# Reading a minibinder interface on phosphoglycerate mutase

The binder covers a mixed surface on a phosphoglycerate mutase from Propionibacteriaceae. One part is basic and lies near the start of the target chain, another is built around a tryptophan and a cysteine, and a third is the chain's tail, which ends in a phenylalanine. All structures and outcomes here are computer predictions rather than measurements.

Target sequence: MNRTLFLMRHAKAESHGLISDIGRELAPRGRQQAREAGLELADRGIELVLCSSSIRTRQTYDELRLRTADGAPVPVEYMEALYLGSSDIIRQRISEITDDISSLLVIAHSPGIPSLAAELAWASAPHESDRIGCWFPTSAYTEFAIDTPWSGLAYSDEGARLADVQRPRREF

Starting binder, 68 residues: MKHLRIKKFEFTVEAGDDEEAEYRIYKPAFKYHFDLDLDPNLKVEKEPVIDGNGRPMSLFHVTLQQED

Predicted complex (target, then binder):
Amino acid sequence: MNRTLFLMRHAKAESHGLISDIGRELAPRGRQQAREAGLELADRGIELVLCSSSIRTRQTYDELRLRTADGAPVPVEYMEALYLGSSDIIRQRISEITDDISSLLVIAHSPGIPSLAAELAWASAPHESDRIGCWFPTSAYTEFAIDTPWSGLAYSDEGARLADVQRPRREF
Amino acid sequence: MKHLRIKKFEFTVEAGDDEEAEYRIYKPAFKYHFDLDLDPNLKVEKEPVIDGNGRPMSLFHVTLQQED
């Protein structure tokens, strides 16, 4: 059974929050980016979202407007550990997901999301891995095909194959 | 009282389109720890040029600037 993993960096946020970093909200451009990403992701069969507890990641999830086949919002789990979490922390949380889930989206932050994406891409696509590690703007996401149980990712990257990289268009 | 430091890095990129330019800007930004998705950390001035084979290109004058 093939599993699918999407790793996404939250959409563009305002440079300053009201009081603290965790409270920074999406900028208007970020809301637009998230909605566009949601249209791209709508037909991918995502069954569960793991989301950092920060406001900007919650708002990214909201703007994606992901729905199950019956029209309900895709279930989301908000996790404080994903707030500015390292690639190791993100990997650990993915590895704990029930095998009943076959398509998973993670919404979190730089550098953890780009780092994990580069790690998972390295064996099959080392050139893309280098680009992913340094070029992961807000609202970008990577897609991986996973040929192991989720728990296998705690031990090895070899079950992961890079399937796609999507970045919002930027003009100078 | 907080002491404010500004780090700044300037360079040029020649590229055939904005996508390649973006990559060539993000790579040094990553190396030197600039967050390009926070305003106003990135300034770019673009000018047309012709490469040695007569191919139209753009020259990007890049300024990265950020509180340290």
């Amino acid at each position: 059974m093939n599993r699918t993993l999407f790793l996404m960096r939250h959409a563009k946020a305002e440079s300053h929050g009201l009081i603290s970093d965790i409270g920074r909200e999406l900028a208007p451009r970020g809301r637009q980016q998230a909605r566009e990403a949601g249209l791209e992701l709508a037909d991918r069969g995502i069954e569960l979202v793991l989301c950092s507890s920060s406001i900007r990641t919650r708002q990214t999830y909201d703007e994606l407007r992901l729905r199950t086949a019956d029209g309900a919002p895709v279930p989301v789990e908000y996790m404080e550990a994903l707030y500015l979490g390292s690639s190791d922390i993100i990997r650990q949380r993915i590895s704990e997901i029930t095998d009943d889930i076959s398509s998973l989206l993670v919404i979190a932050h730089s550098p953890g999301i780009p780092s994990l994406a580069a790690e998972l891409a390295w064996a099959s696509a080392p050139h893309e891995s280098d680009r992913i590690g340094c070029w992961f703007p807000t609202s970008a996401y990577t897609e991986f095909a996973i040929d192991t149980p989720w728990s296998g990712l705690a031990y090895s990257d070899e079950g992961a194959r890079l399937a796609d990289v999507q970045r919002p268009r930027r003009e100078f | 009282m907080k002491h404010l430091r500004i780090k700044k890095f300037e360079f040029t990129v020649e590229a055939g389109d904005d996508e390649e330019a973006e990559y060539r800007i993000y790579k040094p930004a990553f190396k030197y720890h600039f967050d390009l998705d926070l305003d106003p950390n990135l300034k770019v001035e673009k000018e047309p040029v012709i490469d040695g084979n007569g191919r139209p290109m753009s020259l990007f004058h890049v300024t990265l600037q950020q509180e340290d």

In the starting model, the binder's helix lies along target R131, C134 and W135 and reaches R170 and F172 in the tail. Binder strand residues V44 and F60 also meet F172. After the helix, a binder loop presents D35, D37 and D39 to target R9 and K12.

Every edit is in the binder. Each mutant is made from, and compared with, the best design so far, called the parent.

## 1. A15→S + K27→A + P40→E

This mutant ranks worse than the parent, and the binder settles in a different pose. Helix residue K27 rests against target C134, a contact alanine does not keep. Binder positions 15, in the first strand, and 40, in a loop, make no lasting contact before or after. The setback cannot be assigned to any one edit.

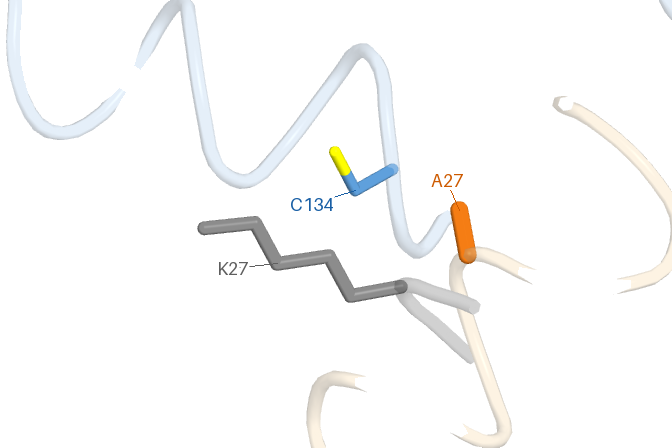
K27→A beside target C134, with the old side chain in gray, the new one in orange and target residues in blue. These views use one predicted model apiece and draw its polar contacts as dashes; the description keeps to bonds found in a majority of the models.

## 2. E22→D + L38→A + D39→E

Computed binding goes down. The shorter D22 keeps its helix-side contacts with target W135, R170 and F172, adding a hydrogen bond to W135 and a salt bridge to R170. In the loop, A38 still touches target S15 and E39 still pairs with target K12. The contacts look richer, so they do not explain the decline.

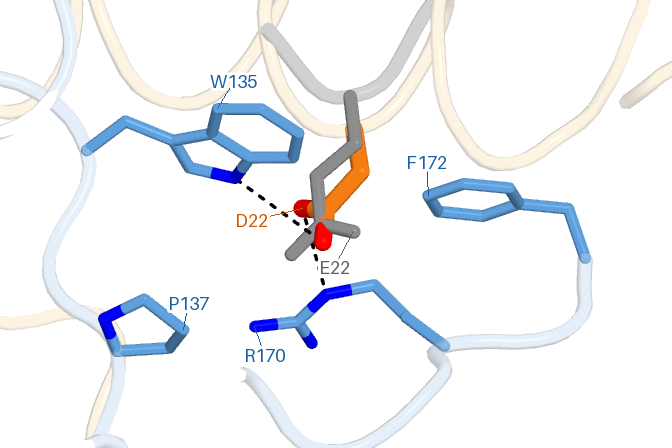
E22→D among target W135, P137, R170 and F172.

## 3. E14→P

The mutant ranks far worse, and the model cannot place it reliably. E14 sits in the first strand with no lasting target contact. Proline lacks a backbone NH and restricts backbone angles, so it probably disrupts the sheet that supports the binding face.

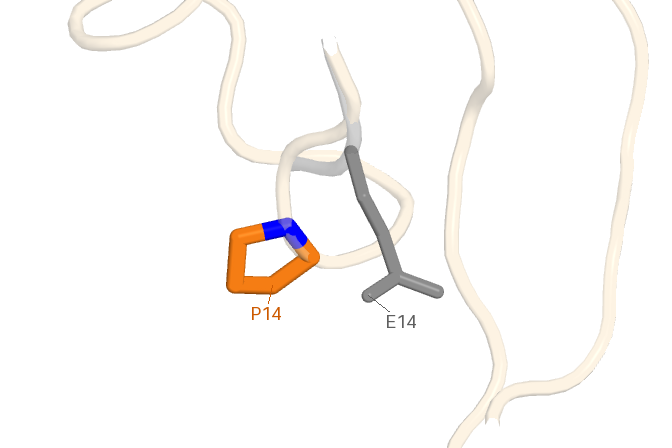
E14→P overlaid on the parent's pose, with no target residue near enough to draw.

## 4. D18→E

This edit is predicted to diminish binding. On the helix, D18 lies against target E171 and F172 and hydrogen-bonds to the F172 backbone. Glutamate loses that bond and only grazes R170 and F172. Binder F60 also leaves F172, although new contacts form elsewhere. The charge is unchanged, suggesting that aspartate's shorter reach is what suits the tail.

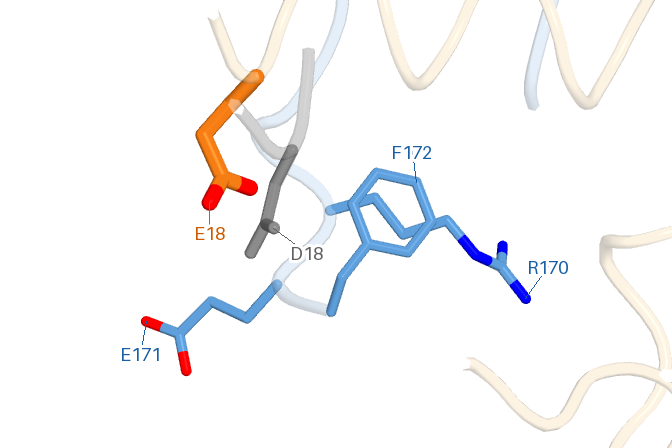
D18→E beside target R170, E171 and F172.

## 5. G52→A

The mutant ranks about level with the parent. Neither residue engages the target from this loop position, which apparently has room for a methyl group.

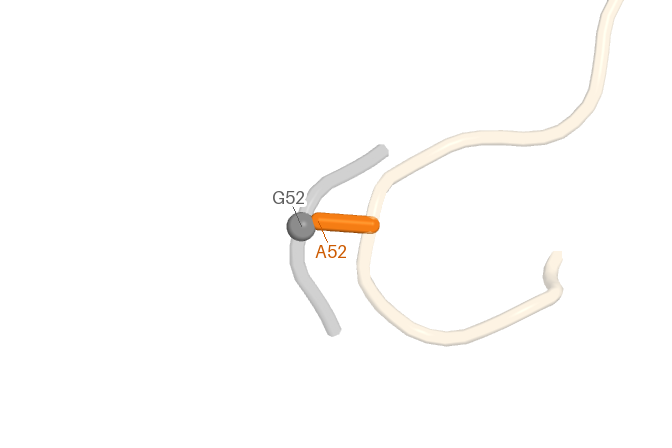
G52→A, with no target residue within drawing distance.

## 6. L38→N

Computed binding hardly moves. Loop residue L38 rests on target S15, and asparagine keeps that contact while adding a hydrogen bond. A polar group suits a serine neighbour, but the new bond may merely replace one with water.

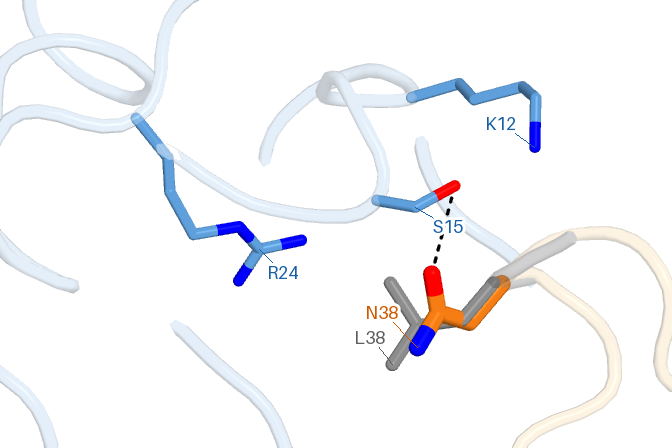
L38→N near target K12, S15 and R24.

## 7. Y23→M + F30→Y + K46→Y

This mutant is expected to be a much weaker binder, and no dependable pose emerges. In the parent's helix, Y23 lies against target R131 and W135, and F30 against C134, while strand residue K46 just brushes F172. Losing a ring at 23, adding a hydroxyl at 30 or adding a ring at 46 could each disturb the fit, and their effects cannot be separated.

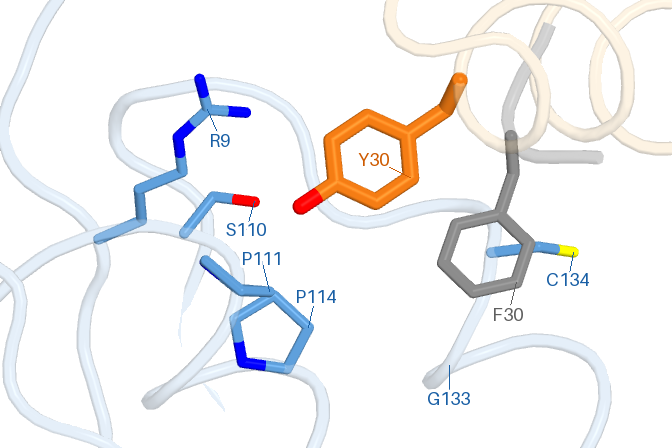
F30→Y overlaid on the parent's pose, near target R9, S110, P111, P114, G133 and C134.

## 8. K27→A + P40→E + E67→I

This combination is predicted to boost binding, and it becomes the parent. A27 only skims target C134, which binder Y23 now reaches, and D39 gains a salt bridge to target R29. Meanwhile, binder D35, Y26 and D37 lose their contacts with target R9, P137 and T138, respectively. Neither E40 nor I67, in the last strand, holds a contact with the target.

Mutant 1 shares the edits at 27 and 40, so the opposite outcomes trace to having E67→I instead of A15→S. Isoleucine may stabilize its strand, serine may be harmful, or both.

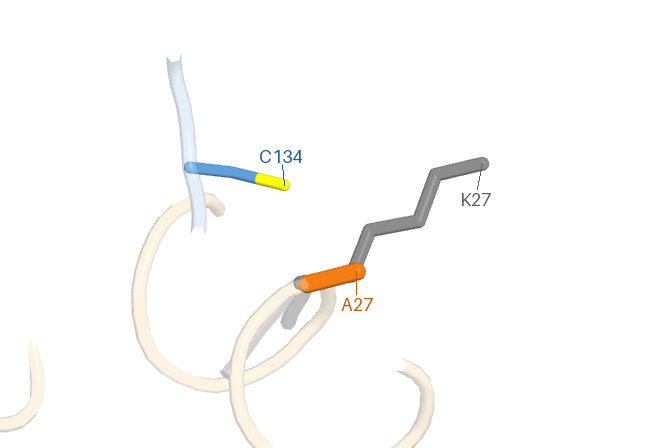
K27→A next to target C134.

## 9. E47→F

The mutant ranks worse, so E47 stays. This second-strand position makes no lasting target contact with either side chain, and binder Y26 even regains target P137. The contacts offer no explanation, though an exposed phenylalanine may suit the binder's surface poorly.

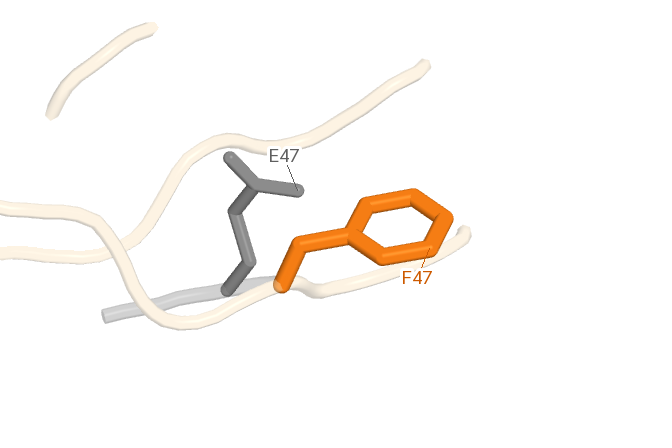
E47→F, too far from the target for any of its residues to appear.

## 10. E22→I + A27→L + D39→N

Computed binding falls sharply, and the pose changes. In the parent, E22 hydrogen-bonds to target W135 and touches R170 and F172, A27 skims C134, and D39 pairs with K12 and R29. None of the replacements holds a contact. Removing acids that face basic target residues is a plausible cause, but the bulkier L27 could also contribute.

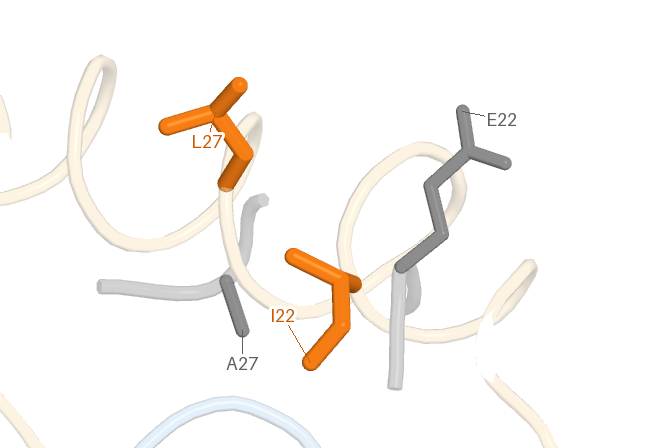
E22→I and A27→L with the old binder overlaid on the new pose, where no target residue is close enough to draw.

## 11. A27→S + D39→A + F60→R

These edits are predicted to diminish binding greatly, leaving the binder's placement uncertain. Serine adds polarity beside target C134, and alanine cannot make D39's salt bridges to target K12 and R29. Arginine puts a charge where F60 meets target F172. Any of these could matter.

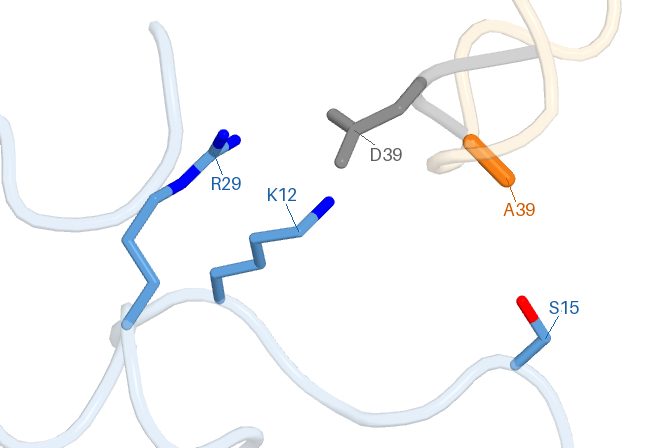
D39→A overlaid on the parent's pose, near target K12, S15 and R29.

## 12. P28→V

This mutant is expected to be a stronger binder and takes over as parent. Position 28 has no lasting target contact either way, but it lies within the helix that carries much of the interface. Valine restores the backbone NH that proline lacks, which probably steadies that helix.

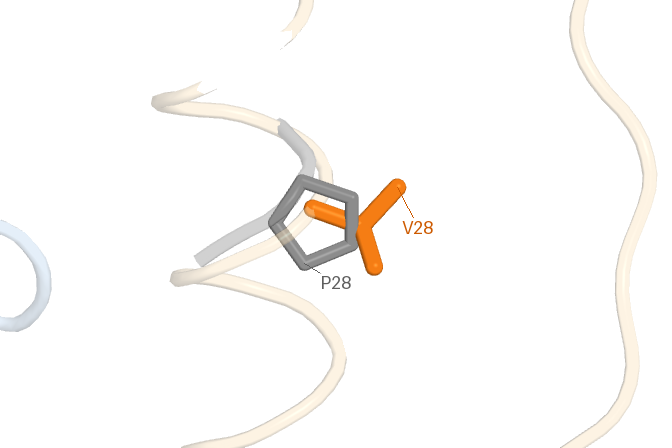
P28→V, with no target residue close enough to show.

## 13. F30→V

Computed binding goes down. Valine still touches target C134 from the helix, as phenylalanine does. The larger ring probably covers this nonpolar spot more fully, and it may also support the binder's own core.

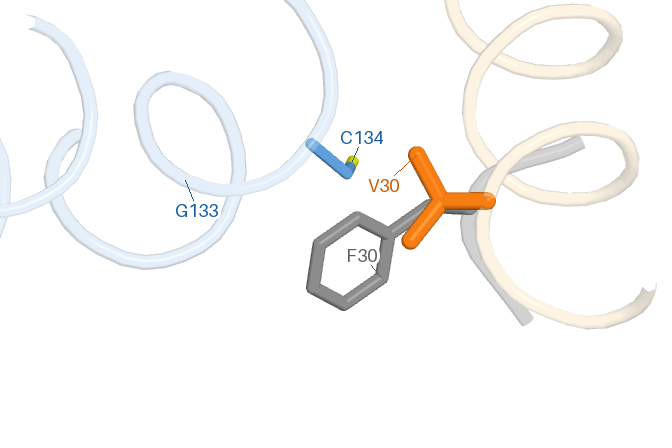
F30→V beside target G133 and C134.

## 14. L42→A

The mutant ranks worse. Second-strand residue L42 lightly touches target R170 and F172, and alanine loses both. The preceding loop's contacts also shift: L38 meets the tail, D37 trades its bonds to target R9 and the K12 backbone for a K12 salt bridge, and D39 loses K12. Leucine may therefore help hold this loop in position.

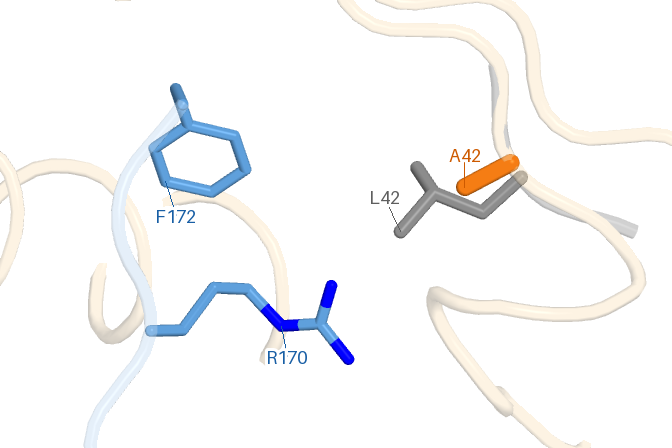
L42→A near target R170 and F172.

## 15. L38→K

Predicted binding is essentially unchanged, although lysine gives up leucine's contact with target S15. Together with mutant 6, this suggests that the loop position contributes little and tolerates quite different side chains.

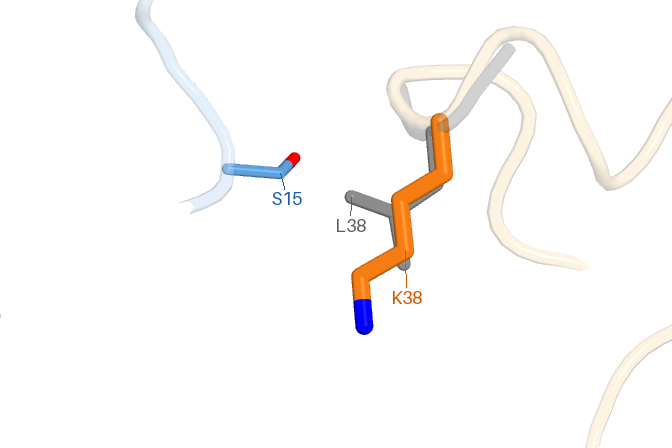
L38→K near target S15.

## 16. D37→E

The mutant ranks about the same, and the parent keeps D37. Glutamate preserves the loop's salt bridge to target R9 and backbone hydrogen bond to K12. It also reaches target R24, T138 and the A13 backbone. Either acid seems to suit this basic patch, with the extra contacts perhaps offset by the cost of ordering a longer side chain.

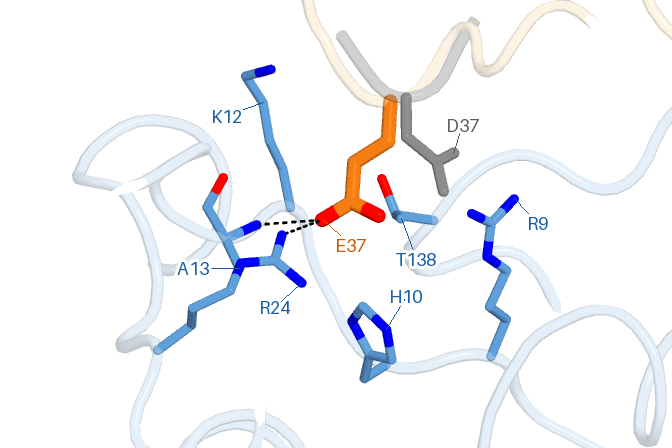
D37→E among target R9, H10, K12, A13, R24 and T138.

## 17. E22→N + Y23→W + F60→D

This mutant ranks far worse, and the model finds no convincing way to seat it. Asparagine removes E22's charge beside target W135 and R170. Tryptophan enlarges the ring that lies against target R131, C134 and W135, and aspartate replaces F60's nonpolar contact with F172. Both mutants with a charge at 60 fare very badly, but each carries other edits.

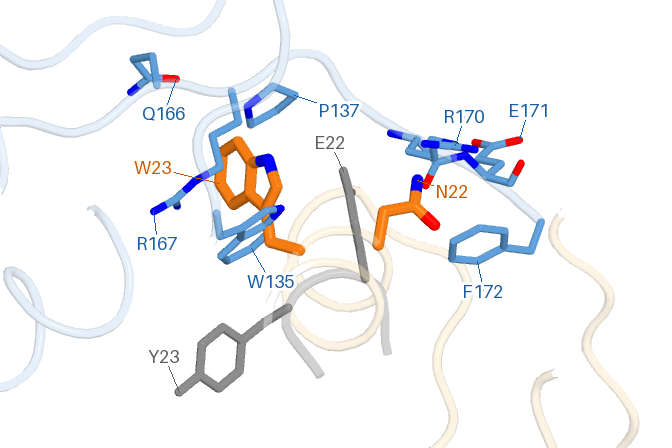
Y23→W and E22→N overlaid on the parent's pose, near target W135, P137, R170 and F172.

## 18. E19→D + E22→P + A27→S

Computed binding drops steeply. On the helix, D19 still touches target W135 and S27 still skims C134. P22 stays against W135 and F172 but loses the W135 hydrogen bond and the R170 contact, while binder D18 lets go of F172. Proline distorting the helix is a likely cause, though it is not tested alone.

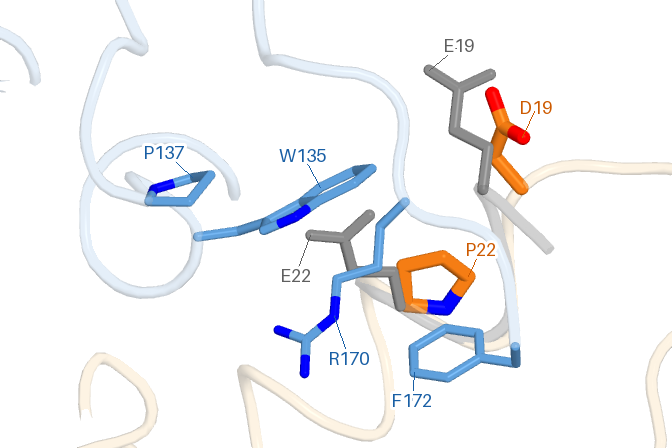
E22→P and E19→D near target W135, P137, R170 and F172.

## What the predictions favor

The best design is mutant 12, which carries K27→A + P28→V + P40→E + E67→I and ranks far better than the start.

Final sequence: MKHLRIKKFEFTVEAGDDEEAEYRIYAVAFKYHFDLDLDENLKVEKEPVIDGNGRPMSLFHVTLQQID

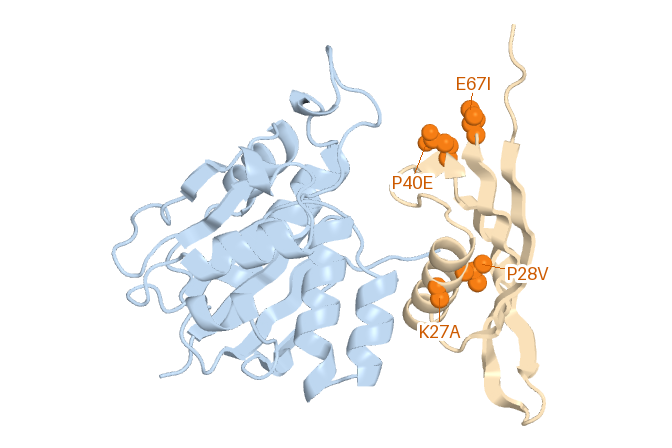
The final complex, with the target in pale blue, the binder in pale orange and side chains that differ from the start as orange spheres.

In the final model, the helix carries much of the interface. Binder E19, E22, Y23 and Y26 gather around target W135, E20 pairs with target R131, and Y23 and F30 cover target C134. The predictions favor phenylalanine over valine at 30. They are also consistent with keeping glutamate at 22 and tyrosine at 23, though those positions change only alongside others.

Target F172 meets nonpolar binder residues I25, V44 and F60, and its backbone bonds to D18, where aspartate is favored over glutamate. The basic patch at target R9 and K12 is matched by acids at binder 37 and 39. Either acid serves at 37, position 38 is permissive, and leucine is favored over alanine at 42.

None of the retained substitutions makes a firm target contact, so the predicted gains seem to come from supporting the existing interface. The predictions favor an unbroken helix and sheet, with acids facing the basic patch and nonpolar cover for C134 and F172. They argue against proline at 14 or 28, phenylalanine at 47 and, less certainly, proline at 22 or a charge at 60.